Biochemist: The target is a bacterial HIT family protein: MPAWSHPERWQALCSGEACPICRRKQPLDVVARLEASWLTMQEHAAVRGYACLVARTHAVDLHDLPPDEAAAFMRDAQRVSRVLAEATGAVKMNYEIHGNTLPHLHMHFYPRFAGDAFEGVPIDPLSIPGYVYERGEFAALRDAVVRGLG

The starting binder is a nanobody: DVQLVESGGGLVQPGGSLRLSCAASGFTSSIKQMGWFRQAPGKEREFIGAIITSNGSTFYAVSVKGRFTISRDNSKNTLYLQMNSLRPEDTAVYYCAAVSGPDGLPGSFFDYWGQGTLVTVSS

The two are predicted to dock like this:
């Protein structure tokens, strides 16, 4: 059931009034604060090295950010992409911006690997059980990413 | 919104069994995956296992493989964790979590979390 099937709830999410990020004043699992964003990572994720970049400004769509903030967000994304690719050894990075469930601007980073479950096509993260990090693996990766962001 | 409420925690002897429940309410039709986590005092949150709602596929962390079983009652929107052969190191607060979609809460594969239920394994 998509969020916009409930117009009053959808409007409250879009305005930020019902937005859990805005109410908490940050997303869960923040590993770094960047120029215009927070970077988040979780121990259970769709793929190894998944990360999510969350805009600090509550904006529904990319065009809702003031131009300088949109540029800063993209600079943050560029930095994260480089660091994450280096830390994971990914052969390609996939980037997705949706917001159909939570209309607070965020970008998903999906590192891609030779032989991965969706090799050659867009990932469907909800059709697989996800990646379970081994003991110590997540912390080491998270720390490498944080170090790389400097 | 989705709300998750865990129950069934308590004191159990080593080698014993316990079944946890997690009742989901609200916009539950949006839930794509549900799972269990635990956190012992002073330690990081540890993934236990999850189930995909569309096909019932389950998977487990190595630490609990063979001892814990996840199941779900779709008609009641209830997730279960059957814990067998319990050990003192299984003592923790156990959390239920859910994924509503790839664009759920940013920064989390699991968008929704319960308040937790305490499991103590001790003589």
């Amino acid at each position: 059931m998509p969020a916009w099937s409930h117009p009053e709830r959808w409007q409250a999410l879009c305005s930020g009034e019902a937005c859990p990020i805005c109410r908490r004043k940050q997303p869960l699992d923040v590993v770094a604060r960047l120029e215009a964003s927070w970077l988040t990572m979780q121990e259970h994720a769709a793929v190894r090295g998944y990360a999510c970049l969350v805009a600090r400004t509550h904006a529904v769509d990319l065009h809702d950010l003031p131009p300088d903030e949109a540029a800063a967000f993209m600079r943050d994304a560029q930095r994260v992409s480089r660091v994450l690719a280096e830390a994971t050894g990914a052969v390609k990075m996939n980037y997705e911006i949706h917001g159909n469930t939570l209309p607070h601007l965020h970008m998903h980073f999906y590192p891609r690997f030779a032989g991965d479950a969706f090799e050659g096509v867009p990932i469907d993260p909800l059709s697989i059980p996800g990646y379970v990090y081994e003991r110590g693996e997540f912390a080491a990766l998270r720390d490498a990413v944080v170090r790389g962001l400097g | 919104d989705v709300q998750l409420v865990e129950s069934g925690g308590g004191l159990v002897q080593p080698g014993g069994s316990l079944r946890l429940s997690c009742a989901a309410s609200g916009f539950t039709s949006s839930i794509k995956q549900m799972g269990w986590f635990r956190q012992a005092p002073g330690k990081e949150r540890e993934f236990i296992g999850a189930i995909i709602t569309s096909n019932g596929s389950t998977f487990y962390a190595v630490s609990v493989k063979g001892r814990f079983t996840i199941s779900r009652d779709n008609s009641k929107n209830t997730l279960y964790l059957q814990m067998n052969s319990l050990r003192p190191e299984d003592t923790a607060v156990y959390y239920c979590a859910a994924v509503s979609g790839p664009d759920g809460l940013p920064g989390s594969f699991f968008d929704y979390w319960g308040q937790g239920t305490l499991v103590t394994v001790s003589s």

Where do they meet?

Structural biologist: Mostly on target loops around His44, His98 to Leu102, and Pro125 to Val132. Numbering is sequential along each chain, not an antibody scheme. All structures and outcomes here are computed and would need experimental confirmation.

Biochemist: Take each step against the running best. Up, down or flat: how does the binder swap S29V affect binding?

Structural biologist: About flat, by prediction. Serine or valine, this CDR1 residue only grazes target Met1. The starting design stays.

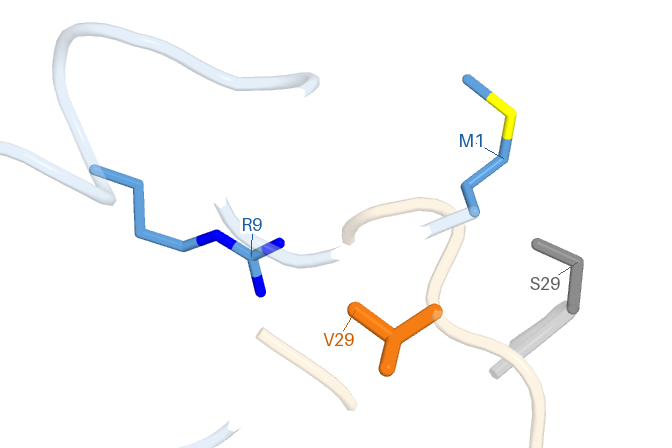
S29V near target Met1 and Arg9, with the old binder overlaid on the new pose, the old side chain gray, the new orange and target residues blue. In every panel, a dashed line is a polar contact in that particular model; the text goes by what most predictions agree on, which may be fewer bonds.

Biochemist: In which direction does F59Y push binding?

Structural biologist: Sharply upward in the model, giving a new running best. In CDR2, Phe59 lies against target His44 and Pro129. Tyr59 instead covers Pro129, Gly130 and Val132 and hydrogen-bonds to the Gly130 backbone, so its hydroxyl probably anchors the ring. Binder Gln33 also gains hydrogen bonds to that loop's backbone.

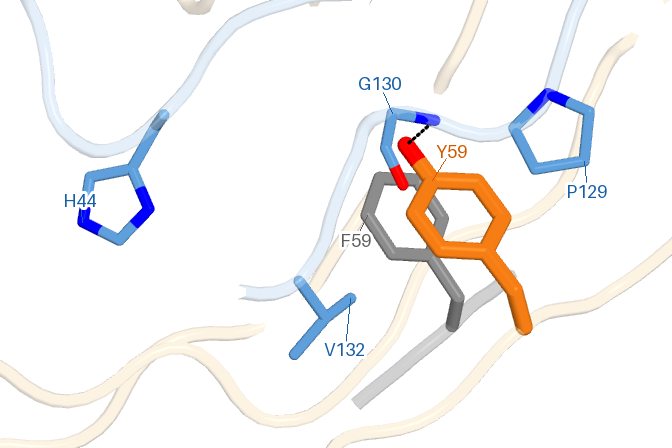
F59Y with target His44, Pro129, Gly130 and Val132.

Biochemist: What would you expect K32W/Q33L/D103N/F109M to do?

Structural biologist: Weaken predicted binding greatly, leaving no reliable pose. Leucine cannot make binder Gln33's side-chain hydrogen bonds, and CDR3's Asp103, which bonds to the target backbone from Gly99 to Thr101, loses its charge. Either might matter, but the four swaps cannot be separated.

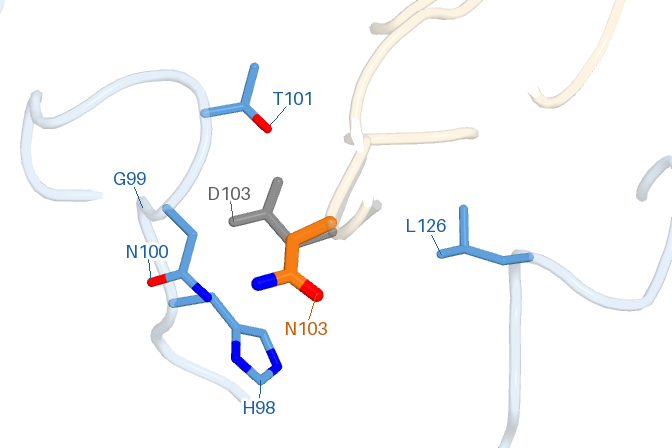
D103N with target His98 to Thr101 and Leu126.

Biochemist: What is the expected affinity change for Y59P?

Structural biologist: A large predicted decrease, with no dependable pose. Proline removes the ring and hydroxyl that meet the target around Gly130, and may distort the binder's backbone.

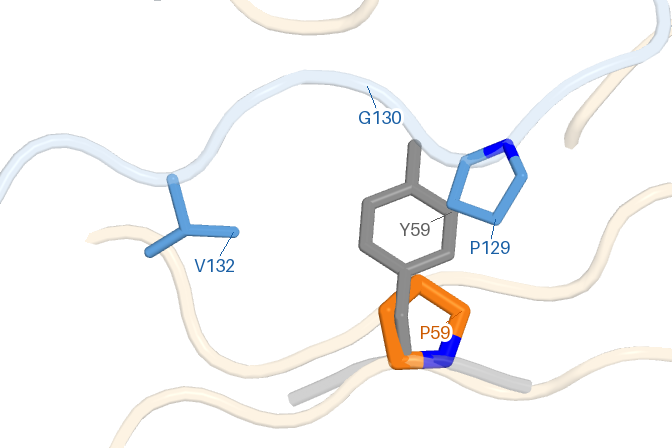
Y59P laid onto the earlier pose, beside target Pro129, Gly130 and Val132.

Biochemist: What is the expected outcome of T53I/Y59F?

Structural biologist: Diminished binding in the model, and a shifted pose. Binder position 53 has no stable target contact either way. Phe59 loses target Val132 and the Gly130 hydrogen bond, which seems the likelier cause.

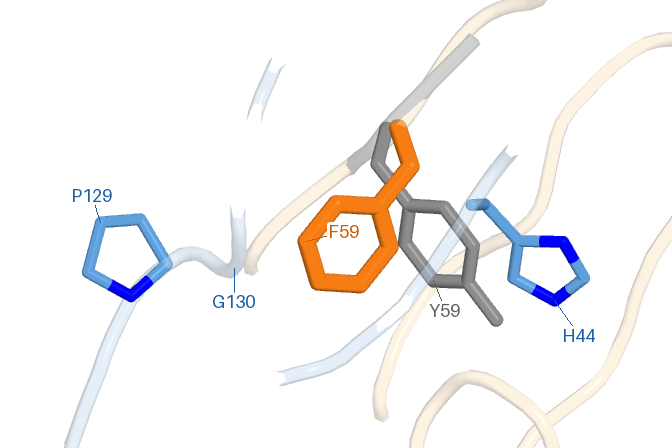
Y59F near target His44, Pro129 and Gly130, with the old binder overlaid on the new pose.

Biochemist: Does Y59T favour binding or disfavour it?

Structural biologist: Strongly disfavours it, by prediction. Thr59 hydrogen-bonds to the target's Pro129 backbone, but the ring's packing disappears and the binder shifts. Apparently a hydroxyl on a short side chain is not enough.

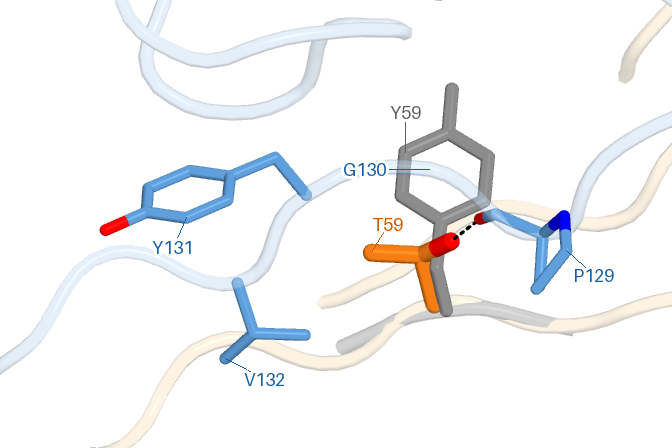
Y59T near target Pro129 to Val132, with the old binder overlaid on the new pose.

Biochemist: Up, down or flat for F109Y?

Structural biologist: Computed binding is about flat. This CDR3 ring stays against target His44, Ala45 and Ala46, trading a hydrogen bond with Gln42 for one to the Pro125 backbone and leaving Gly130. The changes may cancel, and the running best still carries only F59Y.

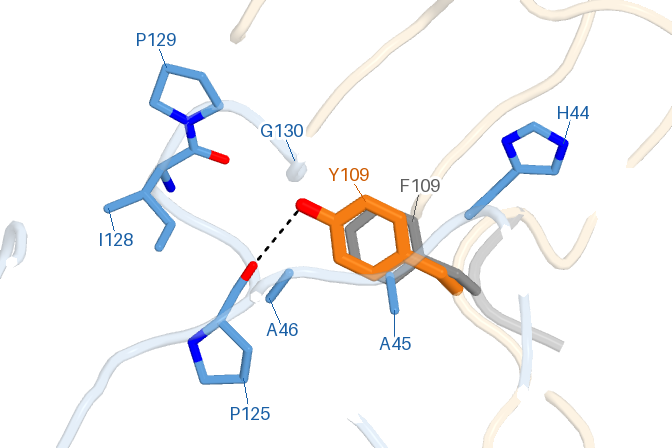
F109Y with target His44 to Ala46, Pro125 and Gly130.

Biochemist: Which way does G101S/L105Q push binding?

Structural biologist: Upward in the prediction, and both CDR3 swaps are kept. Gly101 only brushes target Leu126, whereas Ser101 hydrogen-bonds to target Thr101. Leu105 rests on that threonine, while Gln105 just skims target Leu28 and Leu102. Binder Val99 and Pro102 gain packing, though Asp103 loses a hydrogen bond. Neither swap can be credited alone.

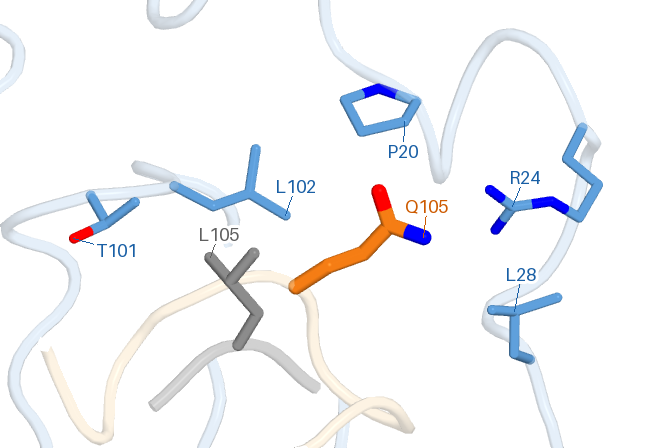
L105Q with target Leu28, Thr101 and Leu102.

Biochemist: What should Y59F/P102G/D103E/F110I do, if anything?

Structural biologist: Greatly weaken modelled binding. Phe59 drops the bond to target Gly130, Gly102 gives up proline's packing against Pro125 and Leu126, and the longer Glu103 loses hydrogen bonds to target Thr101 and His106. Ile110 still meets target His44. Several losses may add together.

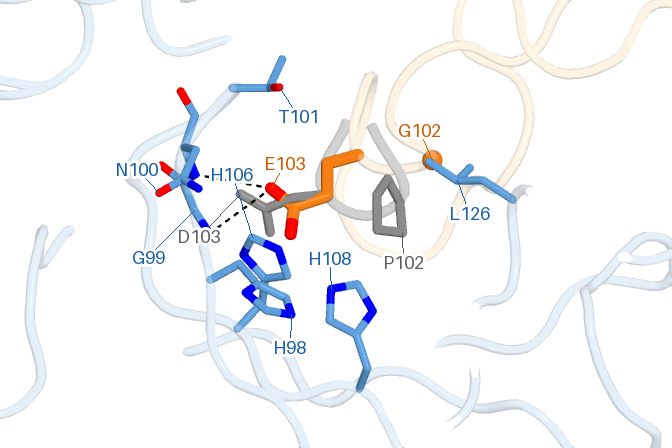
D103E and P102G with target His98 to Thr101, His106 and Leu126.

Biochemist: What affinity change is expected for Q33K/Y59F/S101G/Q105I?

Structural biologist: A large computed decrease. Lys33 still bonds to the target backbone, at Pro125 and Ile128, and Ile105 makes little contact. But Phe59 and Gly101 lack the hydroxyls that reach target Gly130 and Thr101, which plausibly contributes.

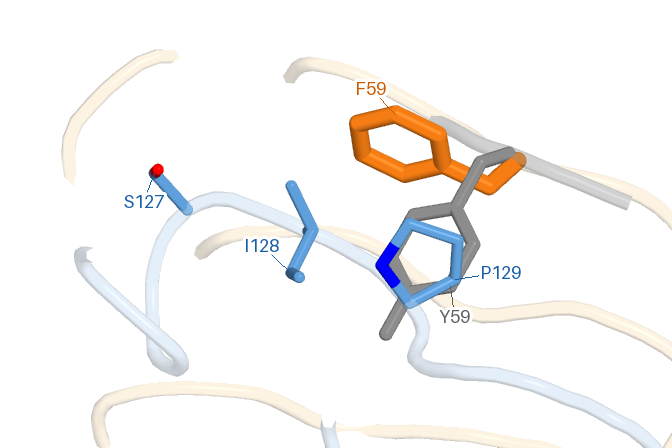
Y59F near target Ser127 to Pro129, with the old binder overlaid on the new pose.

Biochemist: What outcome do you expect from F27M/Q33K/V99L/P102Q?

Structural biologist: Diminished predicted binding. Met27 and Leu99 keep their predecessors' partners, Lys33 moves a hydrogen bond from target Leu126 to Pro125, and Gln102 adds bonds to target Glu96 and the Ile123 backbone. Binder Glu44 nears the like-charged target Asp29, but the contacts do not clearly explain the decline.

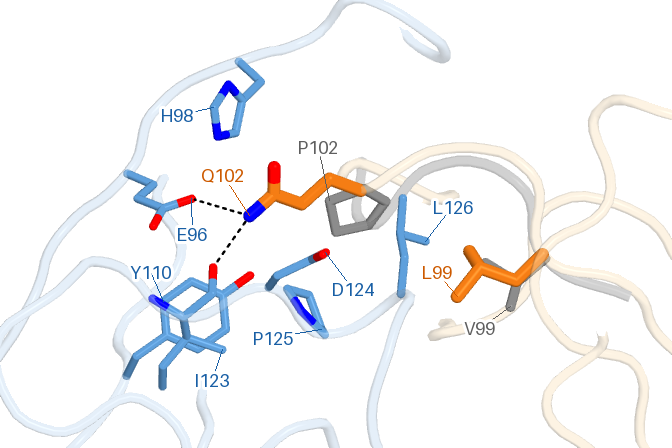
P102Q and V99L with target Glu96, Ile123, Pro125 and Leu126.

Biochemist: Does I52V/S57E/S108P/F109Y favour binding or disfavour it?

Structural biologist: Favours it in the model, so all four join the running best. Val52 keeps isoleucine's contacts with target Ser127 to Pro129. Glu57 and Pro108 settle against target Pro129 and Leu28 respectively, where the serines made little contact. The backbones of binder Gly107 and Tyr109 now hydrogen-bond to target Gln42. F109Y alone changed little earlier, so the gain may need the other swaps.

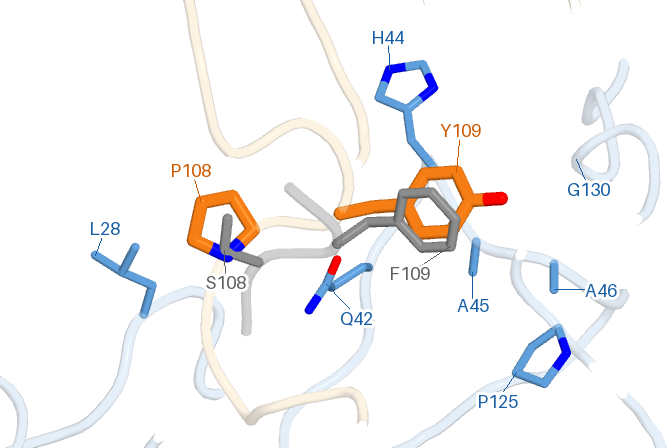
F109Y and S108P with target Leu28, Gln42 and His44 to Ala46.

Biochemist: Is Y59E/V99I/D103N/G107T up, down or flat?

Structural biologist: Far down by prediction, with no trustworthy pose. Binder Val99 hardly makes contact, but Tyr59, Asp103 and Gly107 hydrogen-bond to three different target loops. Disturbing them together is presumably too much.

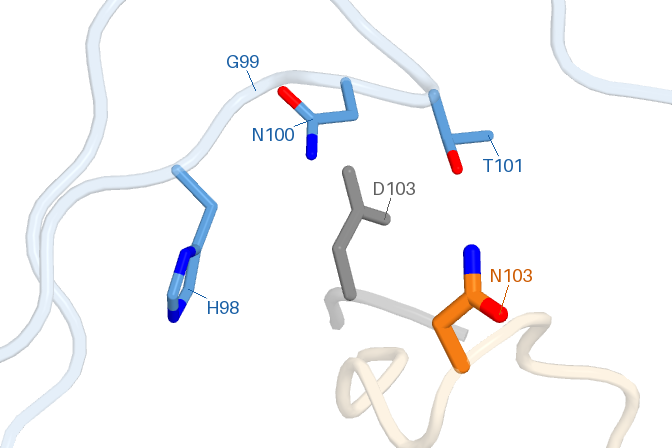
D103N laid onto the earlier pose, beside target His98 to Thr101.

Biochemist: In which direction does Y59F/Y109F move binding?

Structural biologist: Downward, as computed. Phe59 keeps tyrosine's packing partners but loses the bond to target Gly130. Phe109 stays on target His44, while the bonds from binder positions 107 and 109 to Gln42 vanish. That again suggests Tyr59's hydroxyl matters, though both swaps may contribute.

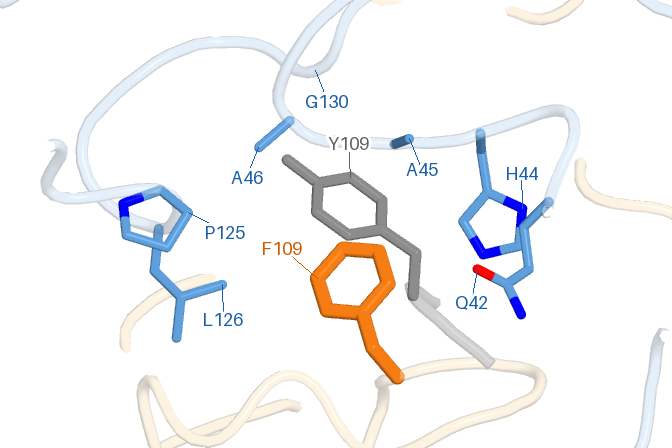
Y109F with target Gln42, His44, Ala45 and Leu126.

Biochemist: What would you expect of F27M/K32L/V52Y/E57K?

Structural biologist: Much weaker predicted binding, without a credible pose. Binder Lys32, Val52 and Glu57 all lie along target Leu126 to Pro129. A bulky Tyr52 might crowd that loop, but the charge changes could matter too.

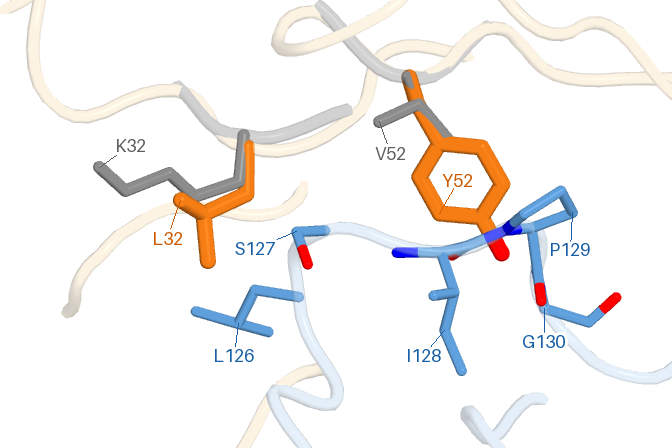
V52Y and K32L laid onto the earlier pose, beside target Leu126 to Gly130.

Biochemist: What is the expected affinity change for K32V?

Structural biologist: A predicted decrease. Valine, like lysine, contacts target Leu126, but binder Gln33 loses its hydrogen bond there, as does Tyr109 with target Gln42. The short, branched side chain may subtly reposition CDR1.

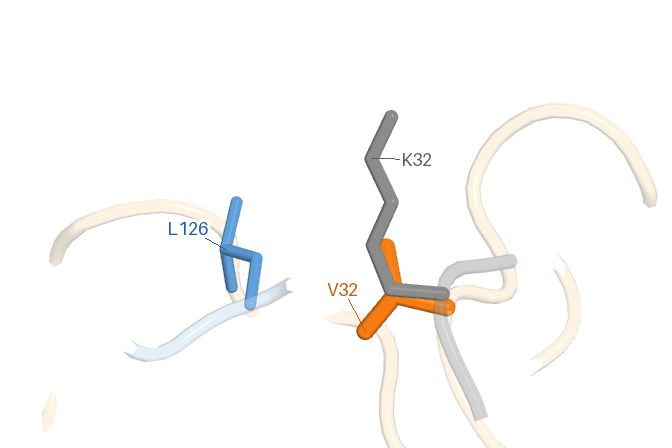
K32V with target Leu126.

Biochemist: Which design is best overall?

Structural biologist: The one carrying I52V/S57E/F59Y/G101S/L105Q/S108P/F109Y, predicted to bind far better than the start, with a confidently modelled interface: DVQLVESGGGLVQPGGSLRLSCAASGFTSSIKQMGWFRQAPGKEREFIGAIVTSNGETYYAVSVKGRFTISRDNSKNTLYLQMNSLRPEDTAVYYCAAVSSPDGQPGPYFDYWGQGTLVTVSS

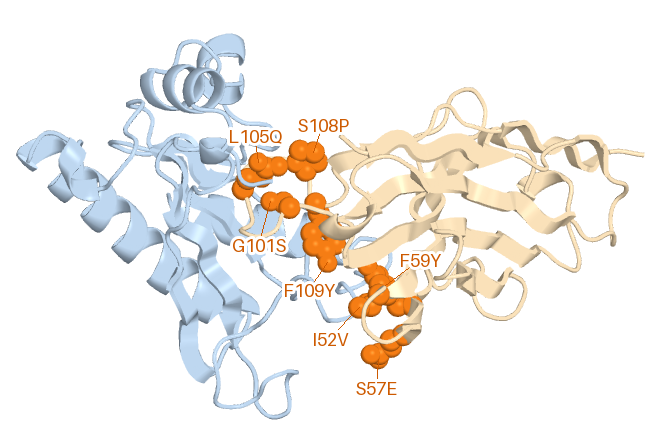
The final complex, with the target pale blue, the binder pale orange and side chains that differ from the start as orange spheres.

Biochemist: So what does this target want from a binder?

Structural biologist: The predictions favour packing against its loops while hydrogen-bonding to their backbone. The clearest case is binder Tyr59, which apparently needs both ring and hydroxyl at target Gly130. Along that loop, binder Lys32 does better than valine, polar Gln33 bonds to the backbone, and an aliphatic residue fits at 52.

Elsewhere the evidence comes mostly from contacts and combined swaps. Binder Asp103 offers a short carboxylate to the backbone of target Asn100 and Thr101, and binder Pro106 nestles among target Ile21, Val54, Leu102 and His106. Aromatic rings at binder positions 37, 47, 109 and 110 surround target His44.

The predictions argue against replacing Tyr59 or putting valine at 32. More tentatively, they discourage changing Gln33 or Asp103, or adding bulk at 52.